Nanobody swaps against 3-oxoadipate enol-lactonase 2

Target, 3-oxoadipate enol-lactonase 2 from Bacillaceae: MYYKTLTSPNSTEWVVFFHGFGGNSSIFYKQLKAFRSEYNLLLLDLPGHGKSPYPKGVDLFEYSAEKTMEILKQLNIKTAHFVGVSLGTIIMQEIALRKPTIIKSMVLGGATPKLKKWGEFLCRLSVFYPLRKTLPHMVPYRIFARVLLPKKNHSDSRKAFIKEAYKLSKETYLSWVLAGLNGYTTYDRLKETKNKIPKLYISGSEDHMFLQNTEVYANQEENAAMEIIPKCGHVCNIEESDRFNTLSISFMKKIDKISITA

Starting nanobody, numbered sequentially along its chain: EVQLQASGGGLVQPGGSLRLSCAASGITLSKANVSWYRQAPGKQREVVATIYTFGLPEYQDSVEGRFTISRDMAKNTVYLQMNSLKPEDTAVYFCNALSTFSGGKQYWGQGTQVTVSS

A model of the two together, with the target as the first chain:
Amino acid sequence: MYYKTLTSPNSTEWVVFFHGFGGNSSIFYKQLKAFRSEYNLLLLDLPGHGKSPYPKGVDLFEYSAEKTMEILKQLNIKTAHFVGVSLGTIIMQEIALRKPTIIKSMVLGGATPKLKKWGEFLCRLSVFYPLRKTLPHMVPYRIFARVLLPKKNHSDSRKAFIKEAYKLSKETYLSWVLAGLNGYTTYDRLKETKNKIPKLYISGSEDHMFLQNTEVYANQEENAAMEIIPKCGHVCNIEESDRFNTLSISFMKKIDKISITA
Amino acid sequence: EVQLQASGGGLVQPGGSLRLSCAASGITLSKANVSWYRQAPGKQREVVATIYTFGLPEYQDSVEGRFTISRDMAKNTVYLQMNSLKPEDTAVYFCNALSTFSGGKQYWGQGTQVTVSS
């Protein structure tokens, strides 16, 4: 699994970045300056995205979690803050289920615990219909991008994901759509396997597909707080990057202070 | 129904202090991003201080070090302690709650006038 590090002379603390479906590590371009001044950064390309090869015959959530933990071990990173967007937030929670002690805190941007039922139906139609073998994966992906990010103020984030998604193989697209449809099972398991990881959910008020379900799941977690950015869609780290950066860094710095005094 | 009641405004000399209160009903303030806004005559409404759902405050540069936002969970009330007041702080102050329970719906209190006379 491909990764990149950006070190800071001012800190020994690490932040691991987890991108969303159709993206890669470059979608965090609006985070780099603010975060690098405070933290060392680890940027990942999830399986089949960016420079990471697609692994056949694996559970993508498990594989992604295990490869991330291997990278942290190789880099001698004992604990880190995790910052993720969209599908990447599910991977962070899969790591929390497996090894919560390596996670100092989580920032979950535009979390995707569960699609609304009509959105789930559209996703299932796109992968089960016979046309999936004859249609380029970008046909359903462009439809999803417009459904998920319909407004004019979502345009930059929509274009960014469409641009990076052209680099996906059809196999990668289909496998991750199927994996993402089951993201709610990750969150359901978190109810049973509780942890004490401090979590901050950051969602846009215009994240029509995921906001309501994210509120439900975040409210069920004891150590979770939630912030909502007005007039912001699903990809809040791009659409409202200054707010996302301020909220994320403020939260992580508060957690750093608590760790010193405990 | 969510209601926010802002109070504590008044007339004060430069260098004086005031404490504004925003009492909430129908909403739990730990589940809200609460901000104080101010609006001077002929100007746009601007954010002065915010307290995040995770308890950390954020301030506008012009008031940092002079204003303190805090909350009392037992009274379901947010305060703005304003010290070292200046004539440019003269405005109508509003509290705003952005609910994380209602999909980010915003609720506004009535304004309270703060006047700093030179």
């Amino acid at each position: 699994m491909y990764y990149k590090t950006l070190t800071s002379p001012n800190s020994t603390e690490w932040v691991v970045f987890f991108h969303g479906f159709g993206g890669n590590s470059s979608i965090f371009y609006k985070q780099l300056k603010a975060f690098r001044s405070e933290y060392n950064l680890l940027l990942l390309d999830l399986p089949g995205h960016g420079k990471s090869p697609y692994p056949k015959g694996v559970d993508l959530f498990e594989y992604s979690a295990e490869k991330t933990m291997e990278i942290l071990k190789q880099l001698n990173i004992k604990t880190a803050h995790f910052v993720g967007v969209s599908l990447g937030t599910i991977i962070m929670q899969e790591i929390a289920l497996r090894k919560p002690t390596i996670i100092k805190s989580m920032v979950l941007g535009g979390a995707t615990p569960k699609l609304k039922k009509w959105g789930e139906f559209l996703c299932r139609l796109s992968v089960f219909y016979p046309l999936r073998k004859t249609l380029p994966h970008m046909v359903p992906y462009r439809i999803f991008a417009r459904v998920l990010l319909p407004k004019k103020n979502h345009s930059d984030s929509r274009k960014a994901f469409i641009k990076e998604a052209y680099k996906l193989s059809k196999e990668t697209y289909l496998s991750w759509v199927l994996a993402g449809l089951n993201g709610y099972t990750t969150y359901d398991r978190l109810k049973e396997t509780k942890n004490k990881i401090p979590k901050l959910y950051i969602s846009g008020s215009e994240d029509h597909m995921f906001l309501q379900n994210t509120e439900v799941y975040a409210n069920q977690e004891e150590n979770a707080a939630m912030e909502i950015i007005p007039k912001c869609g699903h990809v809040c780290n791009i659409e409202e990057s200054d707010r996302f950066n301020t909220l994320s860094i403020s939260f992580m710095k508060k957690i750093d202070k608590i760790s010193i005094t405990a | 129904e969510v209601q926010l009641q802002a109070s504590g405004g008044g007339l004060v000399q430069p260098g004086g202090s005031l404490r504004l209160s925003c009492a909430a009903s129908g909403i739990t303030l730990s589940k809200a991003n609460v901000s104080w806004y101010r609006q001077a005559p002929g100007k746009q409404r601007e954010v002065v201080a915010t307290i995040y759902t995770f308890g950390l405050p954020e301030y506008q540069d012009s008031v940092e070090g002079r204003f303190t936002i805090s909350r009392d969970m037992a009274k379901n009330t947010v305060y703005l302690q304003m010290n070292s007041l200046k004539p440019e702080d003269t405005a109508v102050y509003f509290c705003n709650a952005l609910s994380t329970f209602s999909g980010g719906k915003q609720y506004w209190g009535q304004g309270t006038q703060v006047t700093v006379s030179s």

Every structure and binding effect described here is a computational prediction, not a measurement.

Trial 1. Problem: Should I expect the binder swaps S102A and Q106K to boost binding? Solution: No, expect a decline. In CDR3, alanine 102 grazes target E215 just as serine does, while lysine 106 gives up glutamine's faint contact with target P230. Such marginal contacts do little to explain the loss. The starting design remains the reference, the best so far, on which the next trial builds.

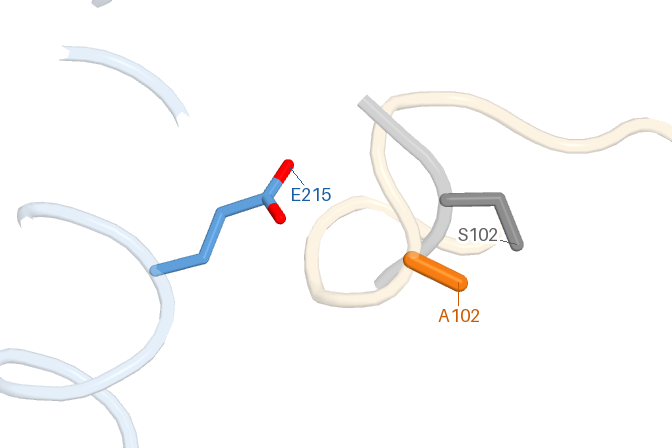
S102A beside target E215, with the old side chain gray, the new one orange and target residues blue. Each close-up shows one of several predicted models, with close polar atoms joined by dashes; a bond that most other predictions lack is treated as absent in the text.

Trial 2. Problem: Describe how the N33D variant is predicted to bind compared with the reference. Solution: It is predicted to bind far more weakly, and is dropped. N33, in CDR1, rests against target E227 and hydrogen-bonds to it. The variant cannot be placed reliably, but aspartate lacks asparagine's hydrogen-bond donor and would probably repel the glutamate.

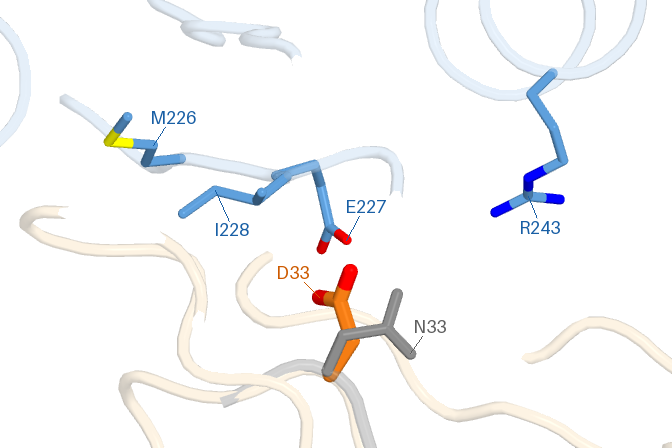
N33D laid onto the reference's pose, with target M226, E227, I228 and R243.

Trial 3. Problem: True or false: E58D with T100I weakens predicted binding. Solution: False; predicted binding barely shifts, and the reference stays. Shortening E58 in CDR2 loses its salt bridge to target R243, leaving a light touch on T246. In CDR3, isoleucine 100 keeps threonine's contacts with target M226 and I228 and adds E227. A loss and a gain may cancel, or both may be small.

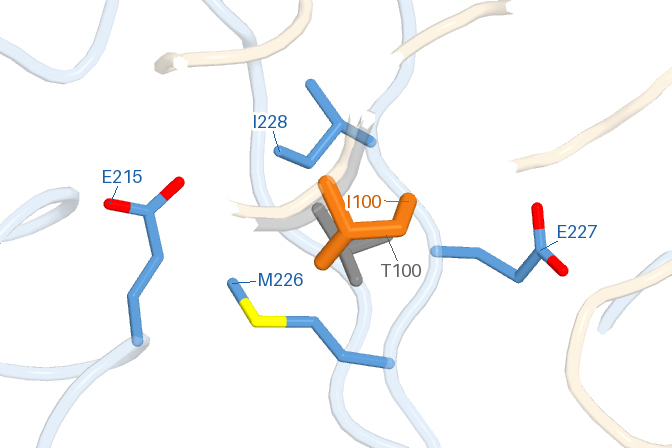
T100I with target E215, M226, E227 and I228.

Trial 4. Problem: Suppose T53P and F101R were present. Would you expect a poorer binder? Solution: Yes, a poorer one is predicted, and neither swap is kept. T53, in CDR2, hydrogen-bonds to target E227 through both side chain and backbone, and also to the backbone of target M226. F101, in CDR3, only brushes target E215. The variant's placement is uncertain. Proline, lacking both the hydroxyl and the backbone NH, is a plausible cause, though it is not tested alone.

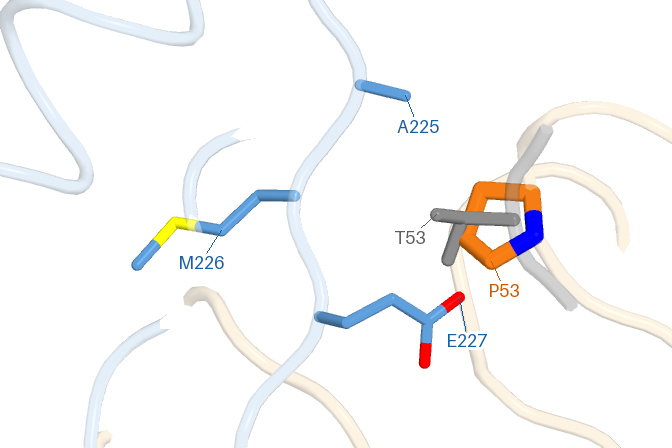
T53P laid onto the reference's pose, with target A225, M226 and E227.

Trial 5. Problem: Is the binder predicted to be worse than the reference after G103R and G104W? Solution: Yes, it is predicted to bind far worse, so both are discarded. In the reference's CDR3, the G103 backbone hydrogen-bonds to target E215, and G104 skims E215 and I228. No dependable binding mode emerges for the variant. Large side chains may crowd the interface or reshape the loop, and either swap could be responsible.

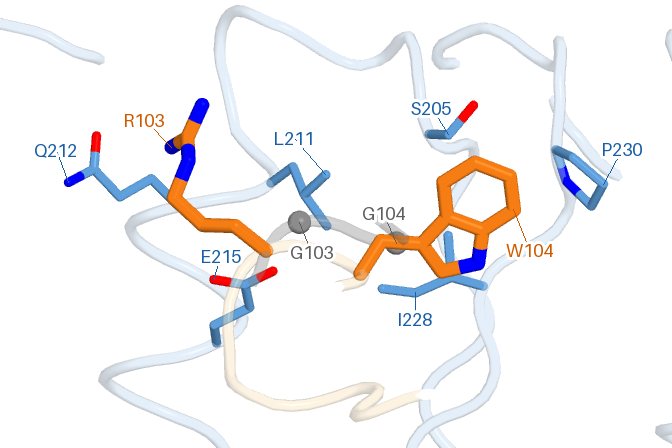
G103R and G104W with target S205, L211, Q212, E215, I228 and P230.

Trial 6. Problem: Should I expect G104E to boost binding? Solution: No, expect a steep decline, so glycine stays. G104 hardly meets target E215 and I228, yet replacing it leaves the complex poorly defined. This CDR3 position may need glycine's small size or backbone freedom, and an acid near target E215 could add repulsion.

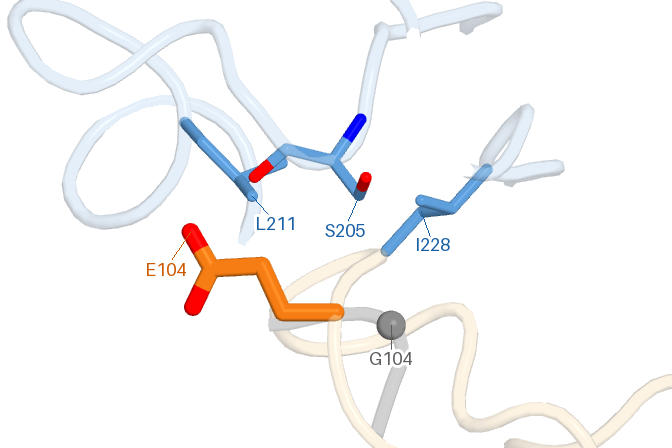
G104E laid onto the reference's pose, with target S205, L211 and I228.

Trial 7. Problem: Describe the predicted binding of the variant with T53N and L98Y. Solution: It is expected to bind much more weakly than the reference, and is set aside. T53 supplies hydrogen bonds to target M226 and E227, while L98, in CDR3, lies against target I228 and P230. The new contacts cannot be read with confidence. Asparagine may misalign those bonds, tyrosine may be too bulky, or both.

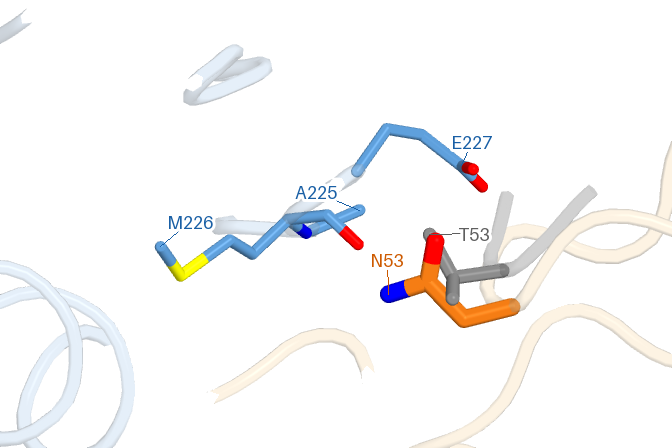
T53N laid onto the reference's pose, with target A225, M226 and E227.

Trial 8. Problem: True or false: Y52F makes the modelled binder weaker. Solution: False, it is predicted to be stronger, and becomes the reference. Either ring at this CDR2 position sits against target E227 and L247, so the contacts alone do not explain the gain. Removing the hydroxyl may spare the cost of partly burying a polar group that makes no hydrogen bond to the target.

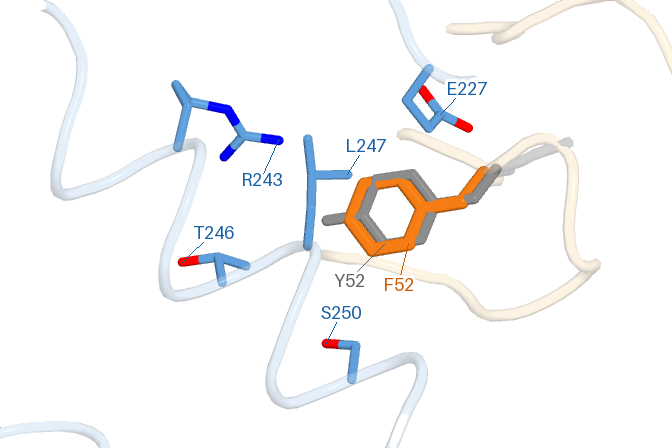
Y52F with target E227, R243, T246, L247 and S250.

Trial 9. Problem: Suppose T100V were present. Would the prediction be a poorer binder? Solution: No, it is predicted to be about as good as before, and the reference keeps threonine. Valine has nearly the same shape and meets the same target residues, M226 and I228. This suggests that threonine's hydroxyl matters little here.

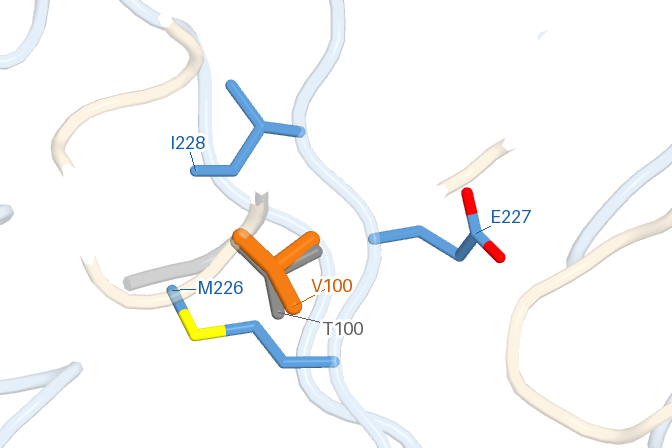
T100V with target M226, E227 and I228.

Trial 10. Problem: Is predicted binding worse after K31L and E58K? Solution: Yes, the variant is computed to bind far worse, and is dropped. K31, in CDR1, hydrogen-bonds to target N219, and E58 forms the salt bridge with target R243. The variant has no trustworthy placement, but leucine's side chain cannot hydrogen-bond, and lysine 58 would bring like charges together. Either could contribute.

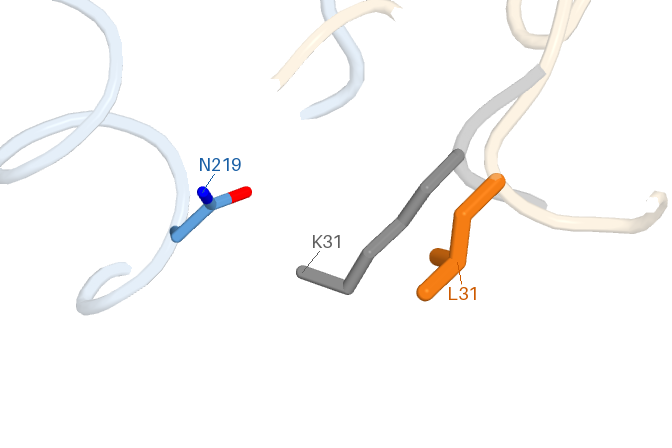
K31L laid onto the reference's pose, with target N219.

Trial 11. Problem: Should I expect L56M to boost binding? Solution: Yes, a boost is predicted, and L56M joins Y52F in the reference. Leucine at this CDR2 position contacts target S250 and K254, whereas methionine keeps only K254, so the gain is not evident from the contacts. Perhaps the flexible, unbranched side chain fits better along the lysine's hydrocarbon stem.

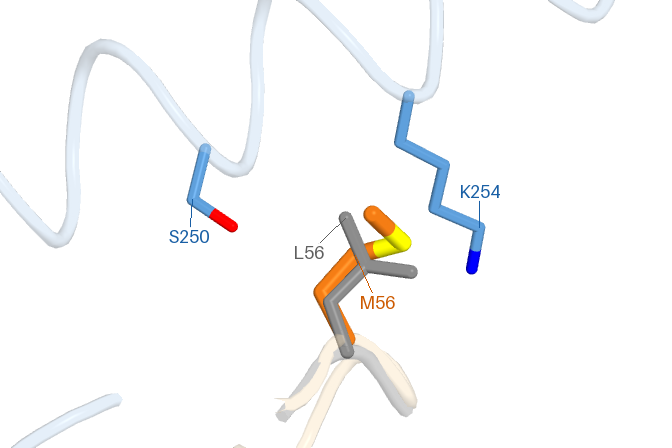
L56M with target S250 and K254.

Trial 12. Problem: Describe how the E58R variant is expected to bind. Solution: It is predicted to bind more weakly than the reference, so glutamate stays. Arginine loses the salt bridge to target R243 and leans on T246 instead. Elsewhere, binder F101 settles against target E215, and the backbone of binder S102 hydrogen-bonds to that residue. These additions apparently cannot offset reversing the charge near R243.

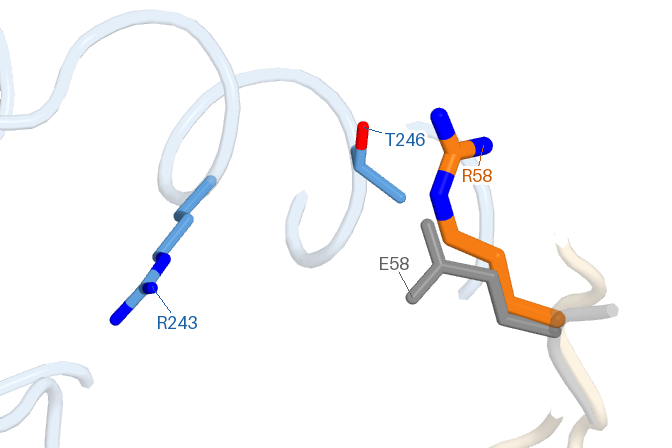
E58R with target R243 and T246.

Trial 13. Problem: True or false: N33F with G104D weakens predicted binding. Solution: True, predicted binding becomes far weaker, and both are discarded. The variant's position on the target is unresolved. Phenylalanine cannot reproduce N33's hydrogen bond to target E227, and aspartate adds bulk and charge where G104 grazes target E215 and I228. Trials 2 and 6 make both positions suspects.

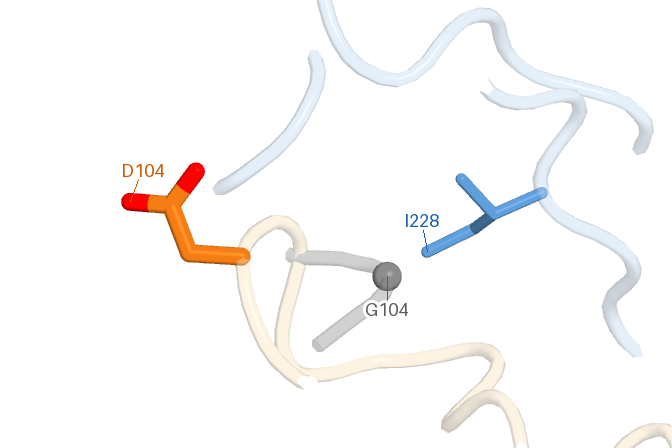
G104D laid onto the reference's pose, with target I228.

Trial 14. Problem: Suppose T100V and G103Y were present. Would you expect a poorer binder? Solution: No, a better one is predicted, and both swaps enter the reference. Tyrosine 103 trades glycine's backbone hydrogen bond to target E215 for packing against L211, Q212 and E215 on a target helix. Valine 100 keeps target M226 but loses I228. Since T100V alone changes little in trial 9, on an earlier reference, the gain probably comes from the ring covering more helix surface.

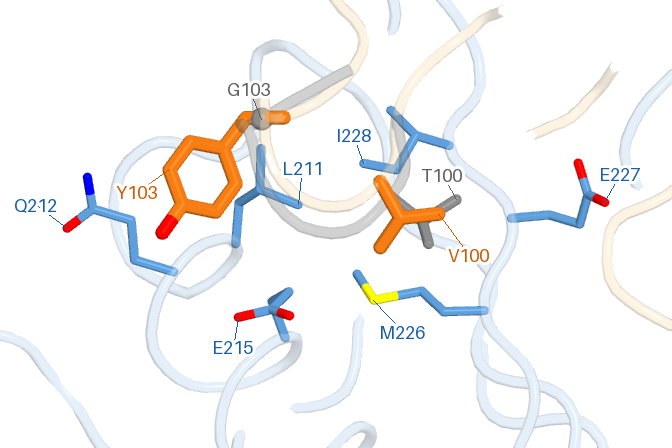
G103Y and T100V with target L211, Q212, E215, M226, E227 and I228.

Trial 15. Problem: Is the binder expected to be worse than the reference after L98S? Solution: Yes, it is predicted to bind far worse, so leucine stays. L98 rests on target P230, while serine makes no lasting contact. Binder N33, F52 and Y103 also lose packing against target E227, S250 and Q212, respectively, although F52 gains R243. Leucine's nonpolar bulk may therefore help seat the wider interface.

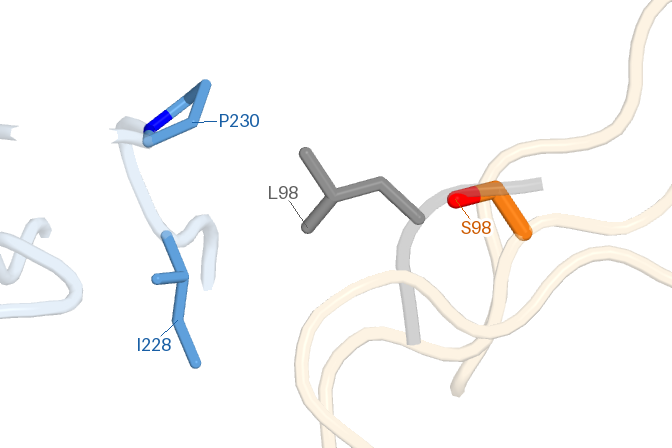
L98S with target I228 and P230.

Trial 16. Problem: Should I expect T53Y to boost binding? Solution: No, expect a large decline, which leaves the reference unchanged. T53 fits against target E227 and hydrogen-bonds to it and to the M226 backbone. The variant yields no reliable complex, perhaps because tyrosine is too large and carries its hydroxyl too far out to make those bonds.

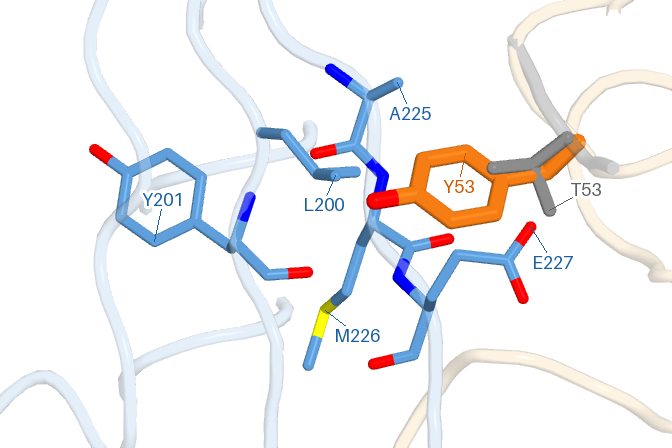
T53Y laid onto the reference's pose, with target L200, Y201, A225, M226 and E227.

The best design carries Y52F, L56M, T100V and G103Y. It is predicted to bind far better than the starting nanobody, and its interface is modelled with confidence.

Final sequence: EVQLQASGGGLVQPGGSLRLSCAASGITLSKANVSWYRQAPGKQREVVATIFTFGMPEYQDSVEGRFTISRDMAKNTVYLQMNSLKPEDTAVYFCNALSVFSYGKQYWGQGTQVTVSS

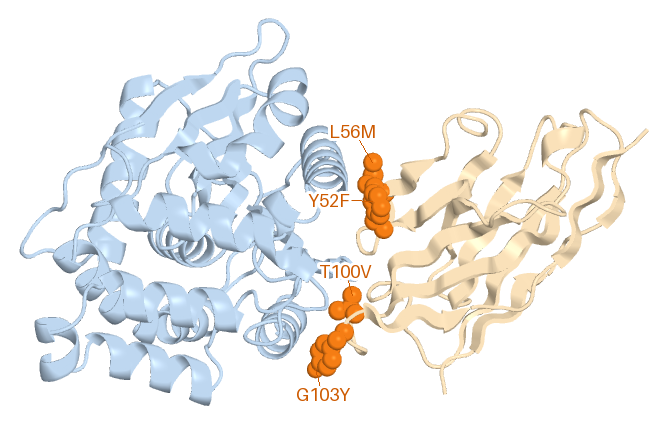
The whole final complex, with the target pale blue, the binder pale orange and the side chains that differ from the start as orange spheres.

The predictions favor a binder that meets the target strand at M226 and E227 with compact, neutral hydrogen-bonding side chains, here N33 and T53. Binder K31 adds a hydrogen bond to target N219, though its value is not tested alone. Binder position 58 favors an acid, with glutamate reaching target R243.

Around these polar contacts, the predictions favor nonpolar and aromatic packing. Binder F52 covers target L247 and S250, M56 meets K254, L98 rests on P230, and Y103 lies along L211, Q212 and E215. Binder F54, never swapped, contacts target L200, E227, L247, S250 and F251, and makes a backbone hydrogen bond to K254. Binder position 100, against target M226, appears to accept threonine, valine or isoleucine.

The swaps predicted to be worth avoiding in the binder are an acid at 33, a bulky ring at 53, a positive charge at 58 and a small polar residue at 98. Glycine is the safest choice at 104, since every variant that replaces it is predicted to bind far worse.